# Side-chain replacements in a minibinder against an enterococcal DUF1801 protein

The target was a DUF1801 domain-containing protein from Enterococcus, possibly a single domain of the full protein. Its binding site was mostly helical, with a hydrophobic patch bordered by acidic and polar side chains.

Target sequence: MLKTDIQTFYPTYSALEKQKLTELQKLIHKIAEESQIEIVESTKWGQLSFATPNGTPLRIDRFSDTRIALFVHCQTHLIEDWRSLFSDTLNFSKNRAILFELDEPIPEEPLKICIDQAFNYHSKEKKG

Starting 69-residue minibinder: QSESEKLEKILIRLLRKMKDPRLRKFIQRVIRRIRKNKNEEEKRRLLQILLKIIKTLLRREKKAEKKSQ

Predicted complex (target, then binder):
Amino acid sequence: MLKTDIQTFYPTYSALEKQKLTELQKLIHKIAEESQIEIVESTKWGQLSFATPNGTPLRIDRFSDTRIALFVHCQTHLIEDWRSLFSDTLNFSKNRAILFELDEPIPEEPLKICIDQAFNYHSKEKKG
Amino acid sequence: QSESEKLEKILIRLLRKMKDPRLRKFIQRVIRRIRKNKNEEEKRRLLQILLKIIKTLLRREKKAEKKSQ
Repeated sequence: MLKTDIQTFYPTYSALEKQKLTELQKLIHKIAEESQIEIVESTKWGQLSFATPNGTPLRIDRFSDTRIALFVHCQTHLIEDWRSLFSDTLNFSKNRAILFELDEPIPEEPLKICIDQAFNYHSKEKKG
Repeated sequence: QSESEKLEKILIRLLRKMKDPRLRKFIQRVIRRIRKNKNEEEKRRLLQILLKIIKTLLRREKKAEKKSQ
């Protein structure tokens, strides 16, 4: 219920991929806790998904041999805004993902902003 | 004074209210990079997005303070 075991959920992934996915999972929960937002983890299309009461779901998964990704629904247009604001610190794929190199640290400050926006995507602050 | 210059001043004023120093410093760096953008329309668009972001983050900080007592 609380956190899915990455080792069990993605059993065929490399040790480094599992470690990096676990780091990202922990960061997502840390940001939710700091904002007093409850997360429900589930499976969507074979991917680990994070749902919040007023947000758009986030998903994490392998992207390539050297990268993992944080996916967001393309219809939100969040990737477009994030690319424009954070292209010097984050890497992106099309309109659907933030990419993380397995051999580089995950940059927390831009991700805190991105993840908080996803958590509040359907809140009244977005009405307009 | 351009629309972008007005927006930037508003952002800087709001950012001083932010309690998280690492996040405040990061956003200050983003503003500085936007300032260098030669496309005035794109600069204004990015500053408007950032304004919305900062307002949301400030509401989160204020909500967190109220729950502490």

The binder's second and third helices lay across target Leu85, Phe86, Pro110 and Ile113, while its arginines paired with target Asp81, Asp88, Glu109 and Asp116. All structures and binding effects described here were computed, not observed. Each candidate was made from the best design so far, called the current lead, and compared with it.

## 1. p.Leu23Met and p.Lys63Ile

Binder Leu23, in helix 2, rested against target Lys112 and Ile113, while Lys63, in helix 3, had no lasting contact. The candidate was predicted to bind better and became the current lead. Met23 kept both partners and added target Glu109, and Ile63 grazed target Gln36. Binder Leu57 also took over from Ile27 against target Ile113. Methionine's longer reach may have helped, but neither replacement was tested alone.

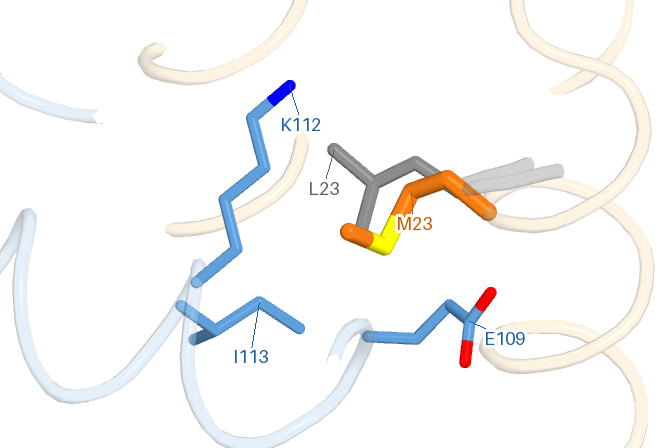
Binder p.Leu23Met beside target Glu109, Lys112 and Ile113, with the old side chain gray, the new one orange and target residues blue. Each close-up shows one of several predicted models, with close polar atoms joined by dashes; some don't hold up in repeat predictions, and the text doesn't count them.

## 2. p.Lys38Arg and p.Lys67Ala

Binder Lys38 sat in a loop without a regular target partner, and Lys67, in helix 3, leaned on target Gln36. Predicted binding was about the same, so the current lead stayed. Arg38 found no partner either, and Ala67 only brushed Gln36, suggesting that this peripheral contact mattered little.

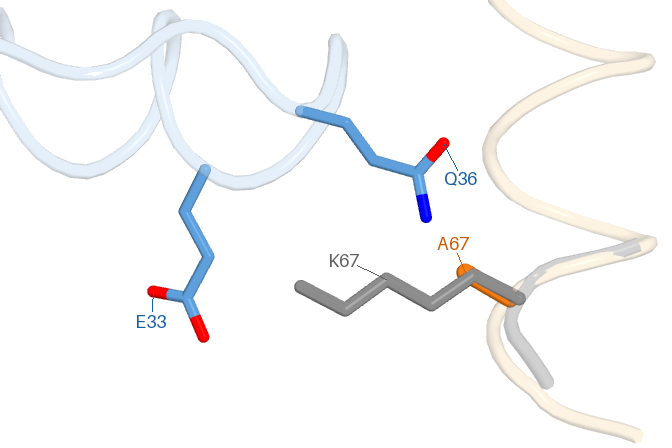
Binder p.Lys67Ala with target Glu33 and Gln36.

## 3. p.Ala64Met

Binder Ala64, in helix 3, just reached target Glu34. The candidate was predicted to bind about as well as the current lead and was not kept. Met64 made fuller contact with Glu34, which by itself apparently added little.

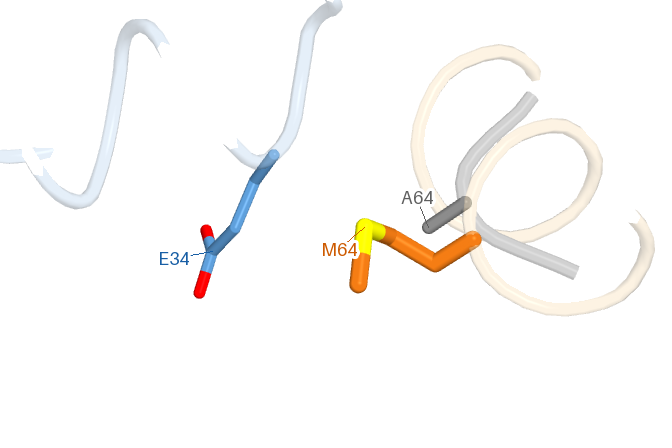
Binder p.Ala64Met with target Glu34.

## 4. p.Met23Gln

Binder Met23 lay against target Glu109, Lys112 and Ile113. With glutamine there, the design was predicted to bind worse, and methionine stayed. Gln23 hydrogen-bonded to the Glu109 backbone but gave up the packing. A polar amide probably could not replace nonpolar contact with Ile113 and the aliphatic stem of Lys112.

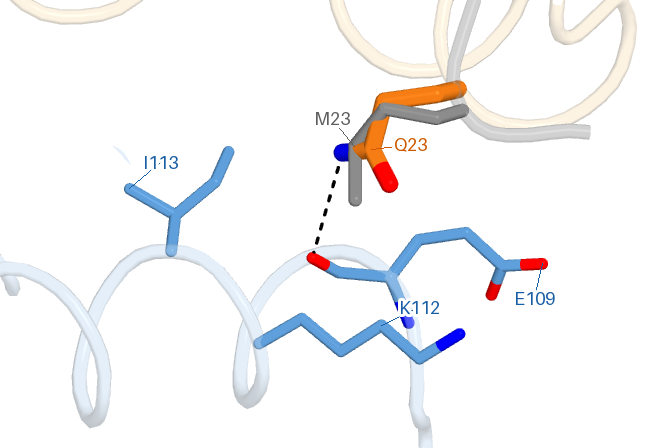
Binder p.Met23Gln with target Glu109, Lys112 and Ile113.

## 5. p.Arg29Gln and p.Leu46Phe

Binder Arg29, in helix 2, formed a salt bridge with target Asp88, and Leu46, in helix 3, covered target Ser84 and Leu85. This candidate was predicted to bind worse and was dropped. Phe46 kept the same partners, but Gln29 lost the bridge, and binder Arg33 also lost its packing against Asp88. Either the missing charge or the bulkier ring could have been responsible.

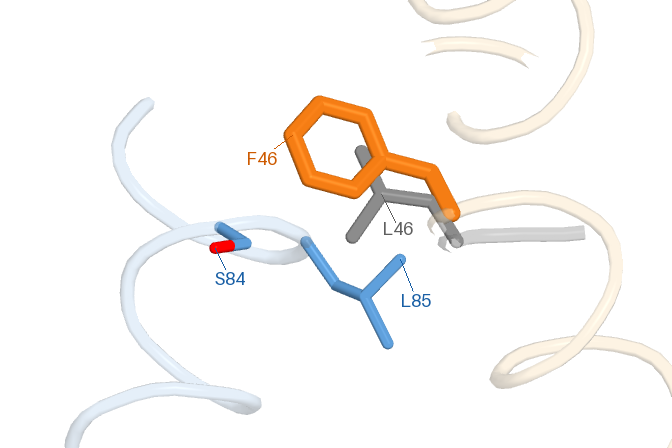
Binder p.Leu46Phe with target Ser84 and Leu85.

## 6. p.Phe26Ile and p.Thr56His

Binder Phe26, in helix 2, spanned target Phe86, Thr89, Glu109, Pro110 and Ile113, while Thr56, in helix 3, skimmed target Asp116. Worse binding was predicted, and neither replacement was kept. Ile26 retained only Phe86 and Pro110, His56 hydrogen-bonded to Asp116, and binder Arg33 lost its bond to the target Leu85 backbone. Reduced coverage of the hydrophobic patch was a plausible cause, though histidine may have contributed.

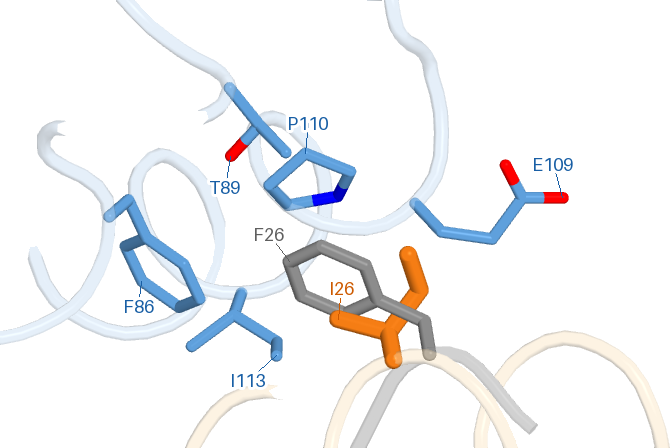
Binder p.Phe26Ile with target Phe86, Thr89, Glu109, Pro110 and Ile113.

## 7. p.Ile63Ser

Binder Ile63 made only glancing contact with target Gln36. The candidate was predicted to bind similarly, leaving the current lead in place. Ser63 had no persistent contact, and this tolerance suggested that the first candidate's gain had come mainly from Met23.

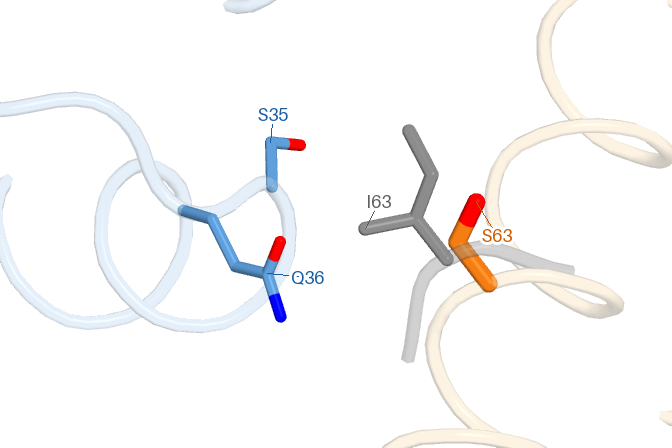
Binder p.Ile63Ser with target Ser35 and Gln36.

## 8. p.Thr56Leu

Binder Thr56 scarcely reached target Asp116. With this single replacement, the design was predicted to bind better and became the current lead. Leu56 settled against target Asp116, Gln117 and Asn120. Binder Arg59 gained a salt bridge to target Glu125, while Arg29 lost its bridge to target Asp88. Leucine probably fitted this stretch of target helix more closely, and it also favors helical structure more than threonine does.

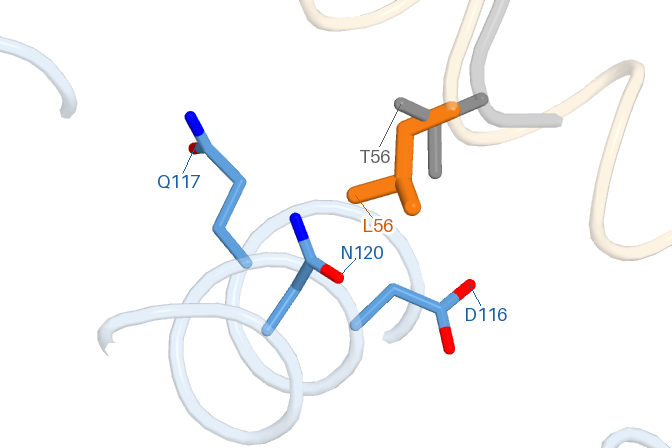
Binder p.Thr56Leu with target Asp116, Gln117 and Asn120.

## 9. p.Leu56Trp

Binder Leu56 contacted target Asp116, Gln117 and Asn120. The tryptophan candidate was predicted to bind worse, so leucine remained. Trp56 kept only Asp116, although binder Arg29 regained its bridge to target Asp88. The rigid indole was probably too large to sit where leucine had.

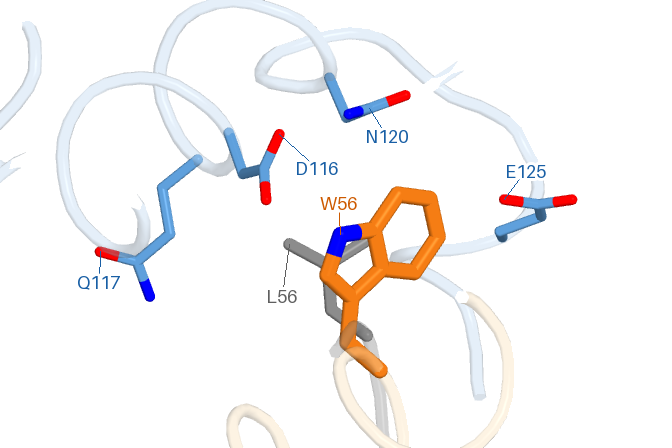
Binder p.Leu56Trp with target Asp116, Gln117, Asn120 and Glu125.

## 10. p.Arg22Ala and p.Ile49Asn

Binder Arg22, in helix 2, lay along target Glu109 in a salt bridge, and Ile49, in helix 3, rested on target Asp81. The resulting design was predicted to bind worse and was set aside. Ala22 still touched Glu109 without the bridge, and Asn49 only grazed target Asp81, Leu85 and Gln117. Binder Leu56 also lost target Gln117 and Asn120. A short, polar asparagine may have loosened helix 3 against the target, but its effect was not isolated.

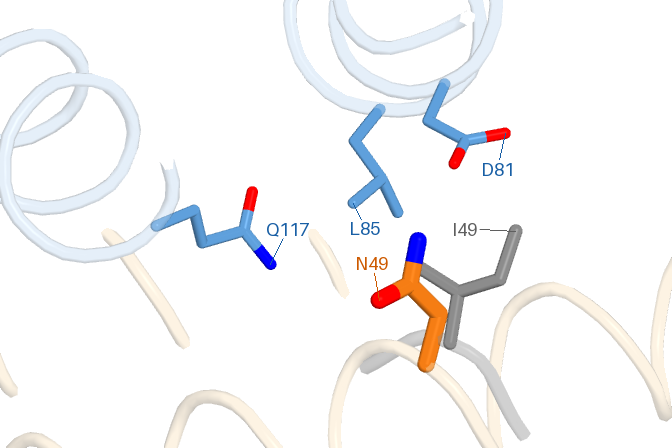
Binder p.Ile49Asn with target Asp81, Leu85 and Gln117.

## 11. p.Arg22Lys

Binder Arg22 offered target Glu109 both packing and a salt bridge. Predicted binding was essentially unchanged, and arginine stayed. Lys22 preserved only the packing, implying that the bridge was dispensable.

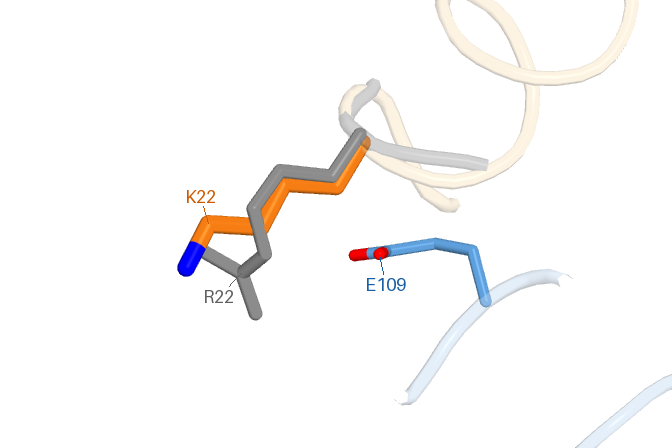
Binder p.Arg22Lys with target Glu109.

## 12. p.Met23Tyr and p.Glu42Tyr

Binder Met23 nestled among target Glu109, Lys112 and Ile113, while Glu42, in helix 3, brushed target Ser84. The candidate was predicted to bind worse and was discarded. Tyr23 lost Ile113, and Tyr42 remained marginal. Binder Arg22 switched its bridge from target Glu109 to Glu108, and binder Lys67 gained one with target Glu33. As with glutamine at position 23, losing Ile113 may have been costly, though Tyr42 could not be excluded.

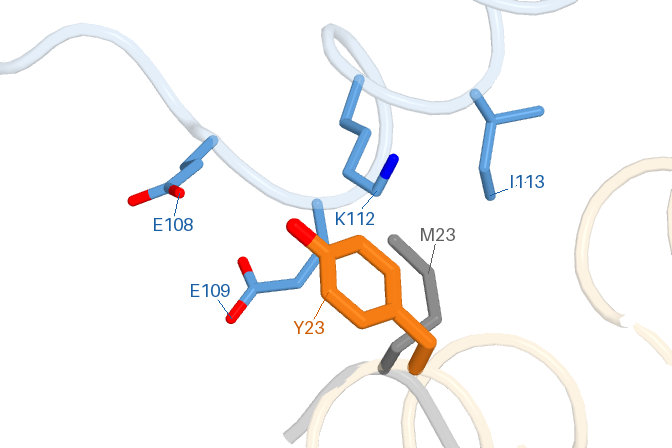
Binder p.Met23Tyr with target Glu108, Glu109, Lys112 and Ile113.

## 13. p.Ile27His and p.Leu46Met

Binder Ile27, in helix 2, lightly touched target Ile113, and Leu46 lay over target Ser84 and Leu85. This candidate was predicted to bind far worse and was not kept. His27 pressed against Ile113, while Met46 lost Leu85. Placing a polar ring against the hydrophobic patch may have hurt, but the contacts did not explain so large a drop.

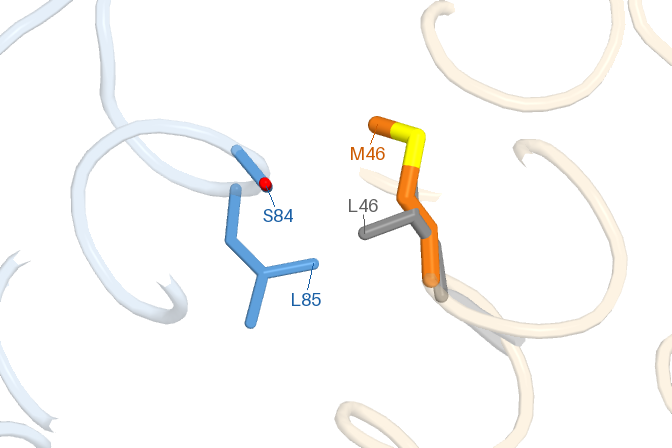
Binder p.Leu46Met with target Ser84 and Leu85.

## 14. p.Ile27Tyr and p.Ile53Val

Binder Ile27 sat at the edge of target Ile113, while Ile53, in helix 3, contacted target Ile113 and Gln117. Far worse binding was predicted, and the current lead stood. The complex could not be modelled reliably, so no new contacts could be assigned. Tyrosine may have crowded the interface, or valine may have left a gap.

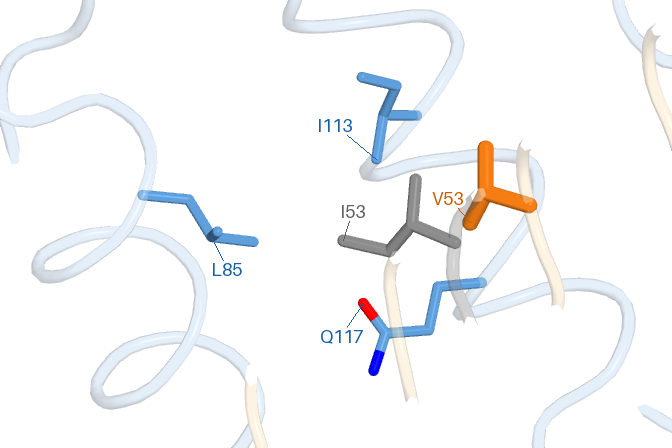
Binder p.Ile53Val with target Leu85, Ile113 and Gln117.

## 15. p.Leu57Val and p.Ala64Met

In helix 3, binder Leu57 leaned on target Ile113, and Ala64 skimmed target Glu34. The combination was predicted to bind better and became the current lead. Val57 only grazed target Asp116, while Met64 lay against Glu34. Binder Arg60 left target Ser35 for Ile31 and Glu34, forming a salt bridge with the latter, and Arg59 lost its bridge to target Glu125. Since p.Ala64Met alone had been neutral in an earlier lead, the smaller valine may have let the helix resettle, alone or together with methionine.

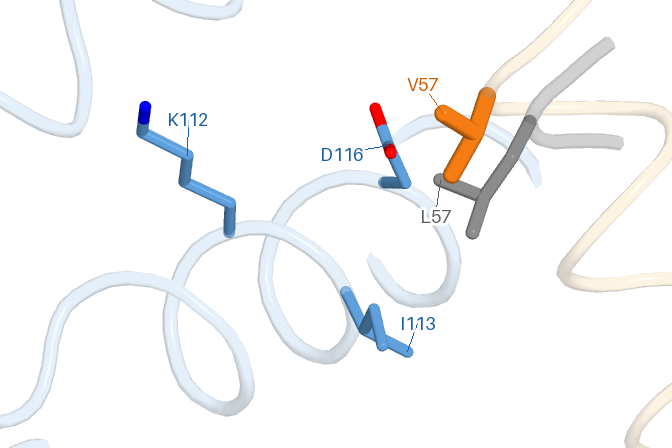
Binder p.Leu57Val with target Lys112, Ile113 and Asp116.

## 16. p.Arg45Asn and p.Ile63Val

Binder Arg45, in helix 3, paired with target Asp81, and Ile63 now rested on target Ser35 and Gln36. The candidate was predicted to bind comparably and was not adopted. Val63 kept both partners, while Asn45 lost the salt bridge, which therefore seemed nonessential.

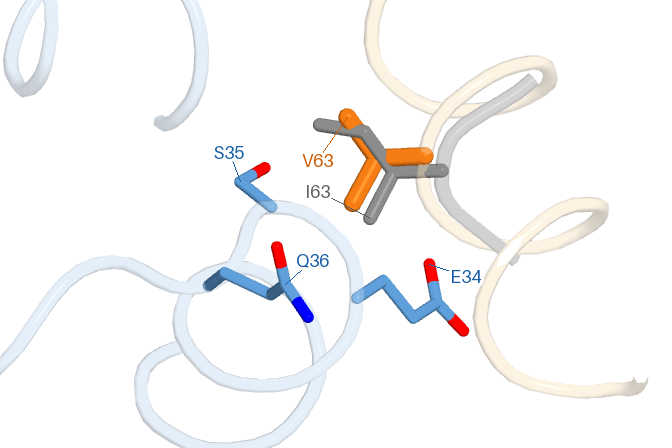
Binder p.Ile63Val with target Glu34, Ser35 and Gln36.

## 17. p.Arg22Tyr and p.Ile49Arg

Binder Arg22 bridged to target Glu109, and Ile49 touched target Asp81. Little change in binding was predicted, so the current lead remained. Tyr22 kept contact with Glu109 without the bridge. Arg49 lay against Asp81, formed a salt bridge with it and hydrogen-bonded to target Ser84, but binder Arg45 lost its own Asp81 bridge. Gains and losses may have cancelled.

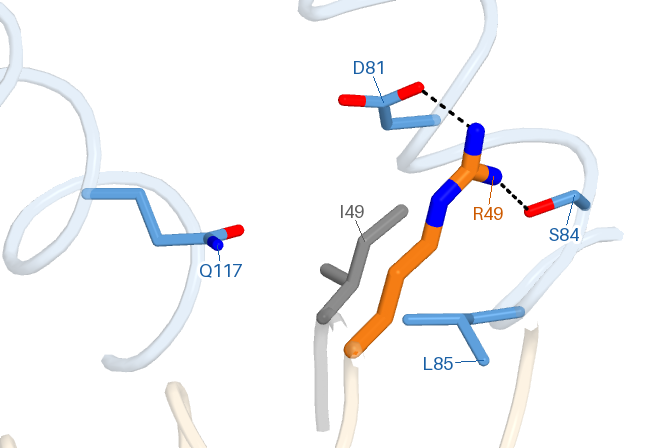
Binder p.Ile49Arg with target Asp81, Ser84, Leu85 and Gln117.

## The final design

Candidate 15 was the best overall, carrying p.Leu23Met, p.Thr56Leu, p.Leu57Val, p.Lys63Ile and p.Ala64Met. It was predicted to bind far better than the starting design, with a confidently modelled interface.

Final sequence: QSESEKLEKILIRLLRKMKDPRMRKFIQRVIRRIRKNKNEEEKRRLLQILLKIIKLVLRREKIMEKKSQ

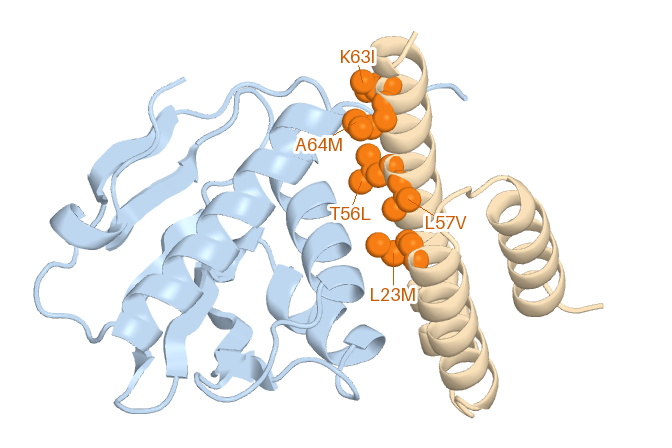
The final complex, with the target pale blue, the binder pale orange and side chains that differ from the start as orange spheres.

## What this target wants from a binder

The predictions favored well-fitted nonpolar side chains at the center of the interface. Binder position 23 did best with flexible methionine reaching target Ile113, and position 56 with leucine along target Asp116, Gln117 and Asn120. Binder Phe26, Ile27, Leu46 and Ile53 covered the hydrophobic patch and appeared worth preserving, although each was changed only in a pair. Binder Val57 with Met64 was also favored, with Arg60 bridging target Glu34 and Asp116.

At the rim, binder positions 22, 45, 63 and 67 tolerated change, and position 49 accommodated isoleucine or arginine against target Asp81. The predictions argued against glutamine at 23 and tryptophan at 56 and, less certainly, against tyrosine at 23, polar rings at 27 and asparagine at 49. They did not favor trading central packing for an extra hydrogen bond or salt bridge.